# Fitting an antibody to a tyrosine recombinase domain

A tryptophan offers its broad aromatic ring at one side of this site, among small hydrophobic residues and charged side chains. The target is a Tyr recombinase domain-containing protein from Xanthomonadaceae, and the binder is an antibody Fv. Every structure here, and every gain, loss or unchanged result, is a computational estimate rather than a measurement.

Target sequence: MRSVAVKFYDRAAMRRLYRANPARAPLWMFMAHTGLRRGEIIGLEKCSVVAGRLLVESDPDESGEGRTKSGKWREVPLNRYARWALRHLPGPLVTVHKDTVSDWFKKDSELANVGGHLHRLRHTFCAHMVMAGVPLRRVQILAGHAEYSTTEKYYAHLTPEGDDAAVSRLKF

Starting design: VH: QVQLQQSGAELVRPGASVTLSCKASGYNFGRQQIHWVKQTPVHGLEWIGTINLLFGTPAYNQKFKGKAILTAGKSSSTAYMELRSLTSEDSAVYYCTGRYKGVYYWGQGTLVTVSA VL: DVVMTQTPLSLPVSLGDQASISCRSSQSLLGLSIFGYLHWYLQKPGQSPNLLIYKVSNRASGVPDRFSGSGSGTDFTLKISRVEAEDLGVYFCSQQLEDRITFGGGTKLEIK

Computed backbone of the complex, before any changes:
């Protein structure tokens, strides 16, 4: 399968982004640690949290790889960074247009000299999970990708071990 | 219109169990999170726990773990709370509450009286 | 857990007086998009709590403008500019952080 080279932020780039605008840093941290789409972040007030998990209704994929099945739900566990970020989000986002969120990111990424666009935060979420050894199917579920092929196409090459190393884990 | 309809008053004996219900209407089905709250004159309002009606996953106040069990009927949009091993200290009014458009709505309350 | 401390516990007033009720949280409350700030409720005898003020300062539908809420951080105040007989009852503050709700102990507003 031919992979697509996606760009994502490393840890240093994320730290620069946070320092560039501390008031909005929680927003970027939340998106990078949850993988929420732009439309999902502005709809966050409609979500609920139970037992440390965020309940999200998946929107149609705007990247061109999505499905038309709207109304599917997923649970996204909130790690300590996402929980801290949620508590510090800048104001209520329900009145903010999705283009405004993208405009905010453009300004902050330029100030931080990290480049990219808002969707790269979602790539960062997926890429770092895959590099940490999270199974691609779980990454697909957490990101809300309708098709497994989307997750595989973009991220499979980032897995940390090959077939030999994987089989070597068996102990029985 | 958002409405939470709770089950009727209960008169029960010590040691028994009782199940209370809270039916939600007017909500978007997949966004319904129902909280349960105990009210007594001594302790005021105490949060018992919460449950998401879609996934049925509960979270509890540690004080009420083992006393209360929260479940959900997804198709009926109904939250349930079982109170186990009842004592006189469980006599209270129990409310369910849910959030819609950033505002909490309350059921009418269910009086539970535990009497020998 | 966020502890909500409400004062006074009892507030005797004469009709027409101004009343002020305080609520303090054990940690700073945040302007979360899915969790409101502090809310205020009035509970009359035999009734469920009724929402009065949401997100610190916003009056719920049908609530008279003699009710106002203010505050930030850890300190919040509900004011009633001219107390009327229908305002009597128990006032509660509340907050939700993630999946937990905590309540103040209540303030009984009553006639002297």
């Amino acid at each position: 399968m031919r992979s697509v080279a996606v760009k994502f932020y490393d840890r240093a780039a994320m730290r620069r982004l946070y320092r560039a605008n501390p008031a909005r840093a929680p927003l970027w941290m939340f998106m990078a640690h949850t993988g929420l789409r732009r439309g999902e972040i502005i709809g966050l007030e409609k979500c609920s949290v139970v037992a440390g998990r965020l309940l999200v209704e998946s929107d149609p994929d705007e990247s061109g790889e999505g499905r038309t099945k709207s109304g599917k739900w997923r649970e996204v566990p909130l790690n300590r960074y996402a929980r801290w970020a949620l508590r510090h989000l800048p104001g209520p986002l329900v009145t903010v247009h999705k283009d405004t969120v993208s405009d905010w990111f453009k300004k902050d990424s330029e100030l931080a000299n990290v480049g990219g666009h808002l969707h790269r935060l979602r790539h960062t979420f997926c890429a770092h999970m895959v590099m940490a050894g999270v199974p691609l199917r779980r990454v697909q579920i957490l990101a809300g990708h309708a098709e497994y092929s989307t997750t595989e196409k973009y991220y499979a090459h980032l897995t940390p071990e090959g077939d030999d190393a994987a089989v070597s884990r068996l102990k029985f | 219109q958002v409405q939470l309809q709770q089950s009727g008053a209960e008169l029960v004996r010590p040691g028994a169990s009782v199940t209370l219900s809270c039916k939600a209407s007017g909500y978007n089905f997949g966004r319904q999170q129902i909280h349960w709250v105990k009210q007594t004159p001594v302790h005021g309002l105490e949060w018992i726990g919460t449950i998401n009606l879609l996934f049925g996953t509960p979270a509890y106040n540690q004080k009420f773990k083992g006393k209360a069990i929260l479940t959900a009927g997804k198709s009926s949009s109904t939250a349930y709370m079982e109170l186990r091993s009842l004592t006189s200290e469980d006599s209270a009014v129990y409310y369910c509450t849910g959030r819609y458009k950033g505002v909490y709505y309350w059921g009418q309350g269910t009086l539970v009286t535990v009497s020998a | 857990d966020v502890v909500m401390t409400q004062t006074p516990l009892s507030l005797p007033v004469s009709l027409g007086d101004q009343a002020s009720i305080s609520c303090r949280s054990s940690q700073s409350l945040l302007g979360l998009s899915i969790f409101g700030y502090l809310h205020w409720y009035l509970q009359k005898p035999g009734q469920s709590p009724n929402l009065l003020i949401y997100k610190v300062s916003n009056r719920a539908s049908g609530v008279p403008d003699r009710f106002s809420g203010s505050g930030s951080g850890t300190d919040f105040t509900l004011k009633i500019s001219r107390v009327e007989a229908e305002d009597l009852g128990v006032y509660f503050c509340s907050q939700q952080l993630e999946d937990r709700i905590t309540f103040g102990g209540g303030t009984k507003l009553e006639i002297k």

Binder residues are labelled heavy or light and numbered sequentially along each chain, not by an antibody scheme. Each candidate makes one replacement in the baseline, the best design so far.

## 1. Heavy T50M

The binder with heavy T50M is predicted to be a far weaker hit than the baseline. Heavy Thr50, in CDR-H2, rests against target Val50. The methionine variant yields no reliable pose, so its contacts are unknown, but the longer side chain plausibly lacks room. Threonine stays.

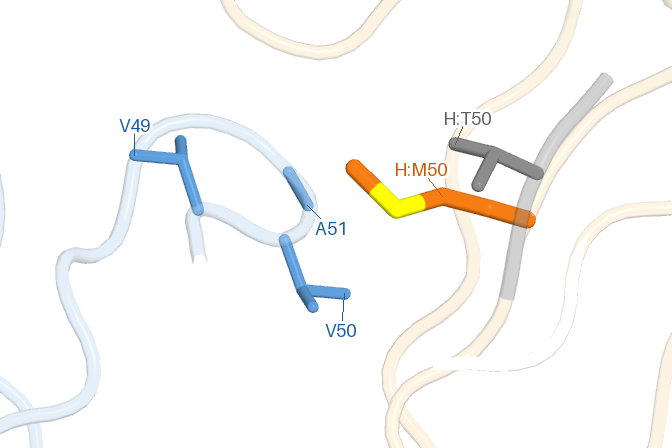
Heavy T50M beside target Val49, Val50 and Ala51, with the old side chain gray, the new one orange and target residues blue. Throughout, dashed lines are the polar contacts of just the one model drawn; some don't hold up in repeat predictions, and the text doesn't count them.

## 2. Heavy A59V

The heavy A59V replacement sharply reduces predicted affinity for the target. Heavy Ala59, also in CDR-H2, meets target Ala51, whereas with valine the complex cannot be modelled with confidence. A close fit between alanines may leave no space for a branched side chain. Alanine is retained.

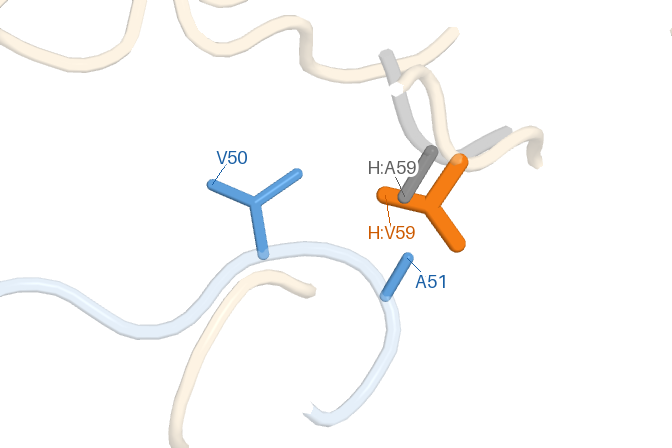
Heavy A59V beside target Val50 and Ala51.

## 3. Heavy T57R

The heavy T57R variant is predicted to engage the target more strongly than the baseline does. Heavy Thr57 in CDR-H2 only grazes the surface. Arginine reaches target Ala51, Arg53 and Glu75 and forms a salt bridge with the glutamate. That pairing and the added packing apparently outweigh the nearby positive charge of target Arg53. The replacement joins the baseline.

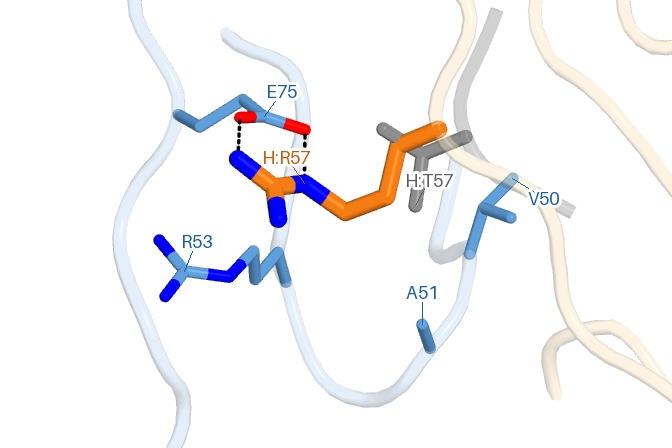
Heavy T57R with target Val50, Ala51, Arg53 and Glu75.

## 4. Heavy A59G

Relative to the baseline, heavy A59G seems to disfavor complex formation in the model. Removing the methyl group gives up packing against target Ala51. Light Asp99 gains contacts with target Val49 and the Gly52 backbone, but light Glu98 loses target Val49 and its salt bridge to Arg83. Taken with the valine result, this suggests a space sized for alanine, which stays.

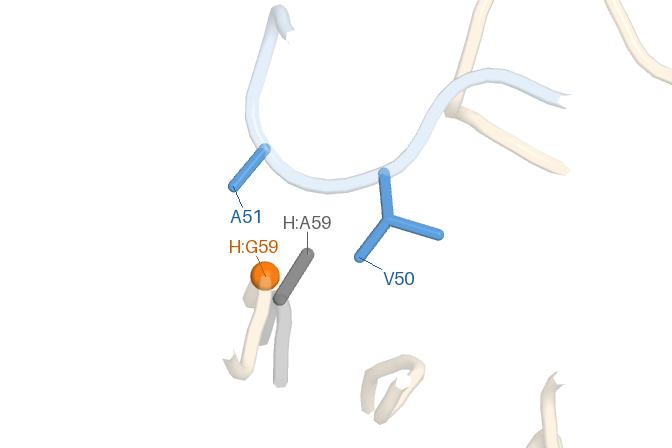
Heavy A59G near target Val50 and Ala51.

## 5. Light L32N

With light L32N adopted, the target is expected to be held more tightly. Light Leu32 in CDR-L1 lies against target Arg87, while asparagine only brushes Arg87, His88, Leu89 and Gly91. These faint contacts do not explain the gain, although a small amide may suit the polar surroundings better than leucine. Asparagine is carried forward.

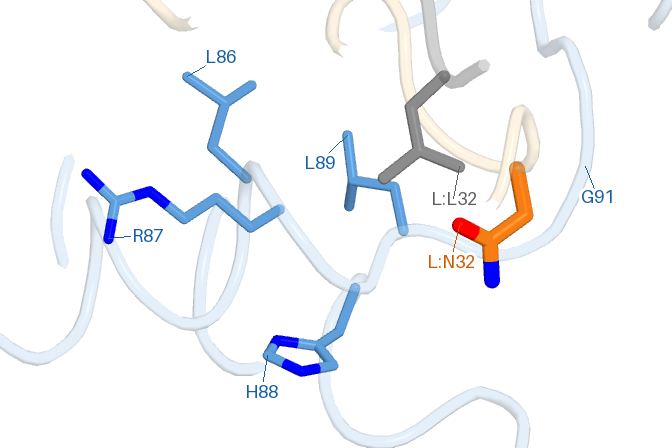
Light L32N with target Leu86, Arg87, His88, Leu89 and Gly91.

## 6. Light K55Y

The binder with light K55Y is a far weaker predicted hit than the baseline. Light Lys55 in CDR-L2 forms a salt bridge with target Glu45, while tyrosine finds no lasting contact. Heavy Arg99 also loses its hydrogen bond to the target Cys47 backbone. A neutral ring cannot supply the charge pairing, which probably accounts for much of the loss. Lysine remains.

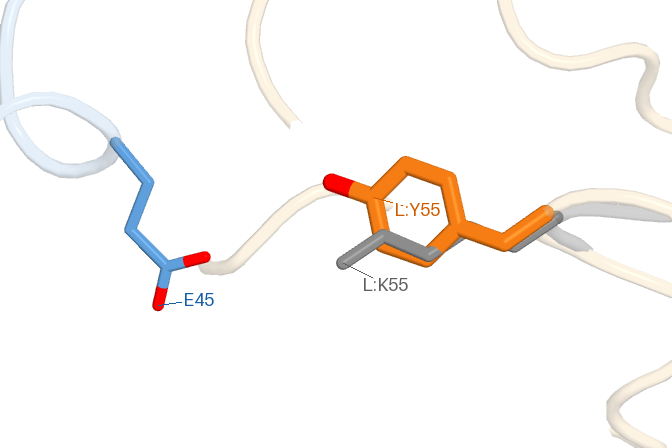
Light K55Y and target Glu45.

## 7. Heavy F55I

The heavy F55I replacement lowers computed affinity. Heavy Phe55 in CDR-H2 spreads across target Leu55, Trp73, Arg74 and Glu75, and isoleucine keeps only Glu75. Packing also lapses between heavy Arg57 and target Ala51, and between light Ile34 and target Glu45. The target's strands seem to need the breadth of a ring as well as its hydrophobicity, so phenylalanine is kept.

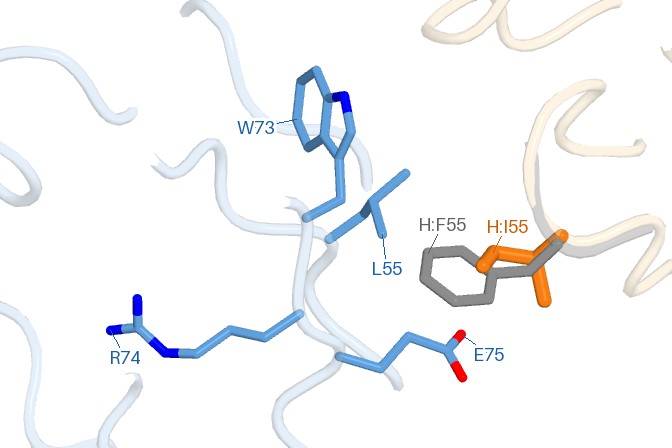
Heavy F55I with target Leu55, Trp73, Arg74 and Glu75.

## 8. Heavy Q33K

The heavy Q33K variant is predicted to engage the target far less strongly than the baseline does. Heavy Gln33 in CDR-H1 sits against target Ser48. Lysine keeps that contact, touches target Val50 and hydrogen bonds to the Val49 backbone, so the contacts leave the drop unexplained. One possibility is the cost of partly burying a charge without an acidic partner. Glutamine stays.

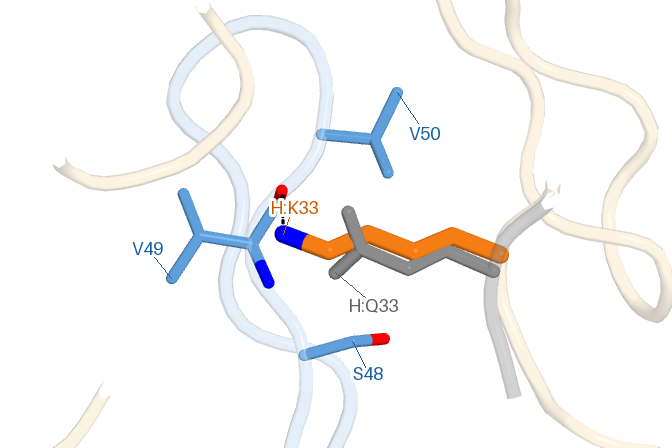
Heavy Q33K beside target Ser48, Val49 and Val50.

## 9. Heavy R57L

Compared with the baseline, heavy R57L is predicted to disfavor complex formation. Leucine still touches target Ala51 and Arg53 but loses both the packing and the salt bridge with Glu75. Light Glu98 also loses its packing against target Val49. Since threonine and leucine both trail arginine, reach combined with positive charge probably matters here. Arginine is retained.

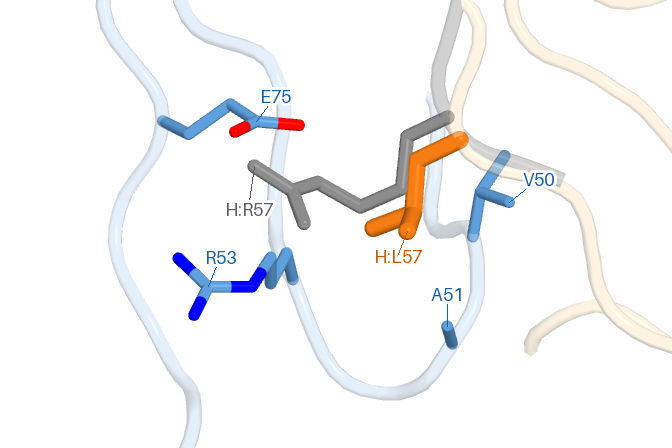
Heavy R57L with target Val50, Ala51, Arg53 and Glu75.

## 10. Heavy P58R

Should heavy P58R be adopted, the model predicts a tighter hold on the target. Proline and arginine alike only skim target Val50 and Ala51 from this CDR-H2 position. Neighboring heavy Arg57 gains packing against target Val50, while light Ile34 loses it against target Glu45. The benefit may be indirect, with removal of the rigid proline letting the loop settle. This candidate becomes the baseline.

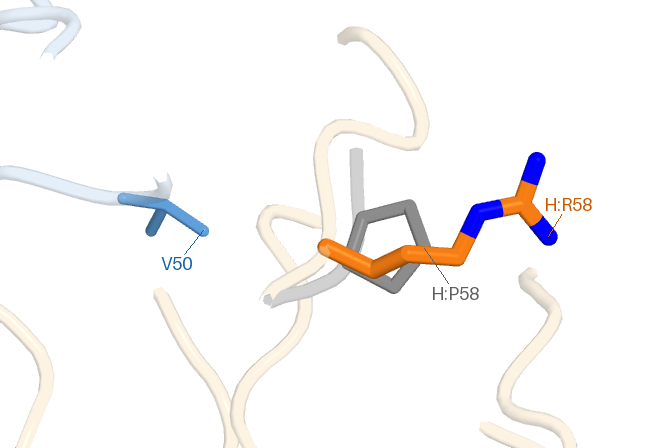
Heavy P58R near target Val50.

## 11. Heavy N52M

The binder with heavy N52M is computed to be a weaker hit than the baseline. Heavy Asn52 in CDR-H2 hydrogen bonds to target Glu75. Methionine trades that bond for packing against target Val50 and Leu55, and heavy Phe55 loses contact with target Arg74. The added hydrophobic contact apparently does not repay these losses, and asparagine stays.

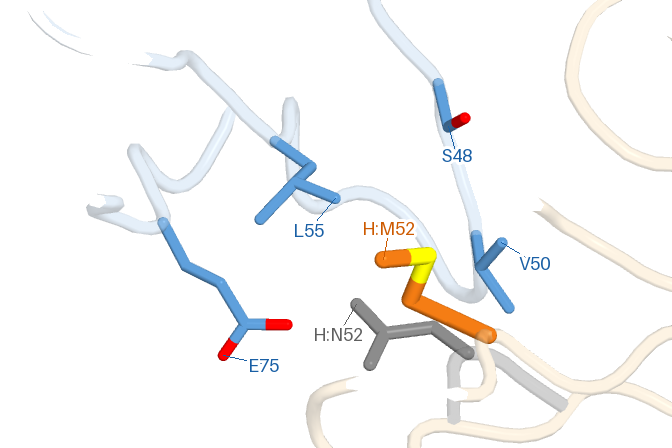
Heavy N52M with target Ser48, Val50, Leu55 and Glu75.

## 12. Light S33A

The light S33A replacement is roughly neutral for predicted affinity. Serine and alanine both rest against target Leu44 from CDR-L1, suggesting that the hydroxyl contributes little. The baseline keeps serine.

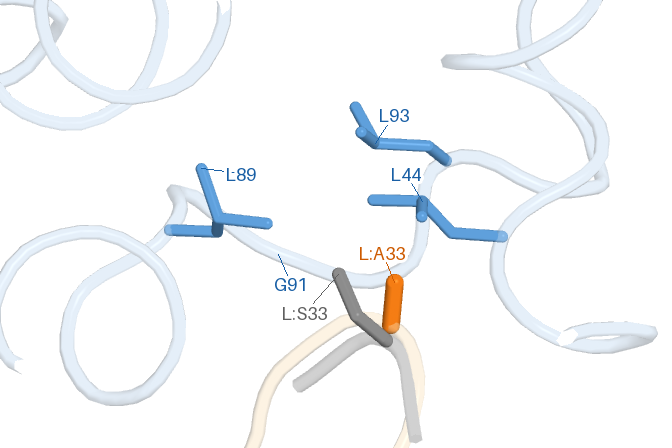
Light S33A with target Leu44, Leu89, Gly91 and Leu93.

## 13. Heavy G102L

The heavy G102L variant is expected to engage the target about as strongly as the baseline does. Heavy Gly102 in CDR-H3 scarcely reaches target Glu45, while leucine lies against it. A hydrocarbon probably gains little from meeting a charged residue. Glycine remains.

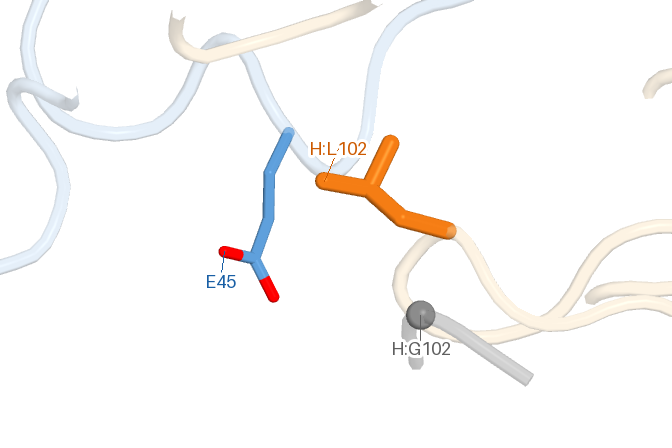
Heavy G102L beside target Glu45.

## 14. Light F35Y

Relative to the baseline, light F35Y strongly disfavors the modelled complex. Light Phe35 in CDR-L1 nestles against target Val49 and Leu86, but tyrosine only grazes Gly91, and the binder shifts. Heavy Gln33 changes partners, and heavy Arg99 exchanges its hydrogen bonds to the backbone of target Glu45 and Cys47 for a salt bridge with Glu45. The hydrophobic patch probably cannot accommodate the added hydroxyl. Phenylalanine is kept.

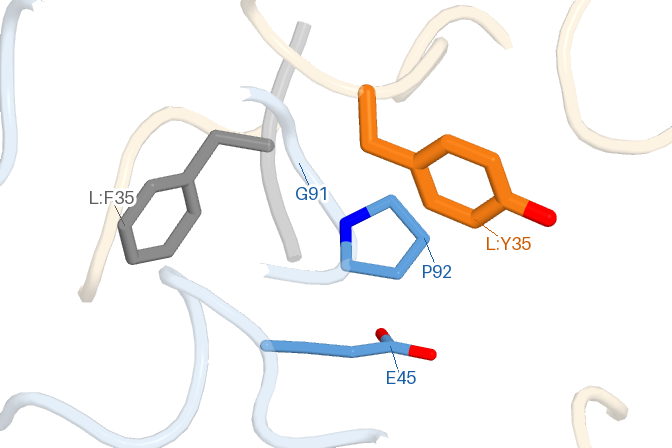
Light F35Y with target Glu45, Gly91 and Pro92, the old binder superimposed on the new pose.

## What the target favors

The best design carries heavy T57R, heavy P58R and light L32N, and is predicted to bind far better than the starting design.

Final design: VH: QVQLQQSGAELVRPGASVTLSCKASGYNFGRQQIHWVKQTPVHGLEWIGTINLLFGRRAYNQKFKGKAILTAGKSSSTAYMELRSLTSEDSAVYYCTGRYKGVYYWGQGTLVTVSA VL: DVVMTQTPLSLPVSLGDQASISCRSSQSLLGNSIFGYLHWYLQKPGQSPNLLIYKVSNRASGVPDRFSGSGSGTDFTLKISRVEAEDLGVYFCSQQLEDRITFGGGTKLEIK

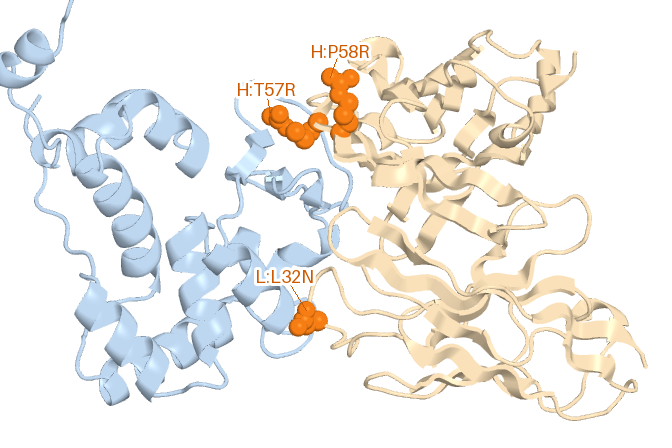
The final complex, with the target pale blue, the binder pale orange and side chains that differ from the start as orange spheres.

On the heavy chain, the predictions favor a broad aromatic ring at position 55 against the strands around target Trp73. Target Glu75 is best served by a small hydrogen-bonding amide at heavy 52 and a long positive side chain at heavy 57, with arginine preferred over proline at heavy 58. Along target Ser48 to Ala51, the preferred residues are neutral: heavy Gln33 and the compact heavy Thr50 and Ala59.

On the light chain, the predictions favor phenylalanine at position 35 against target Val49 and Leu86, and a positive charge at light 55 facing target Glu45. They also favor light Asn32, which in the final model hydrogen bonds to the target Arg87 backbone and lies against Leu89 and Gly91. Light 33 and heavy 102 tolerate the replacements tried without gaining from them.

The models argue against extra bulk at heavy 50 or 59, glycine at heavy 59, lysine at heavy 33, a hydroxyl on the light 35 ring, and exchanging the polar partners of target Glu45 and Glu75 for largely hydrophobic side chains.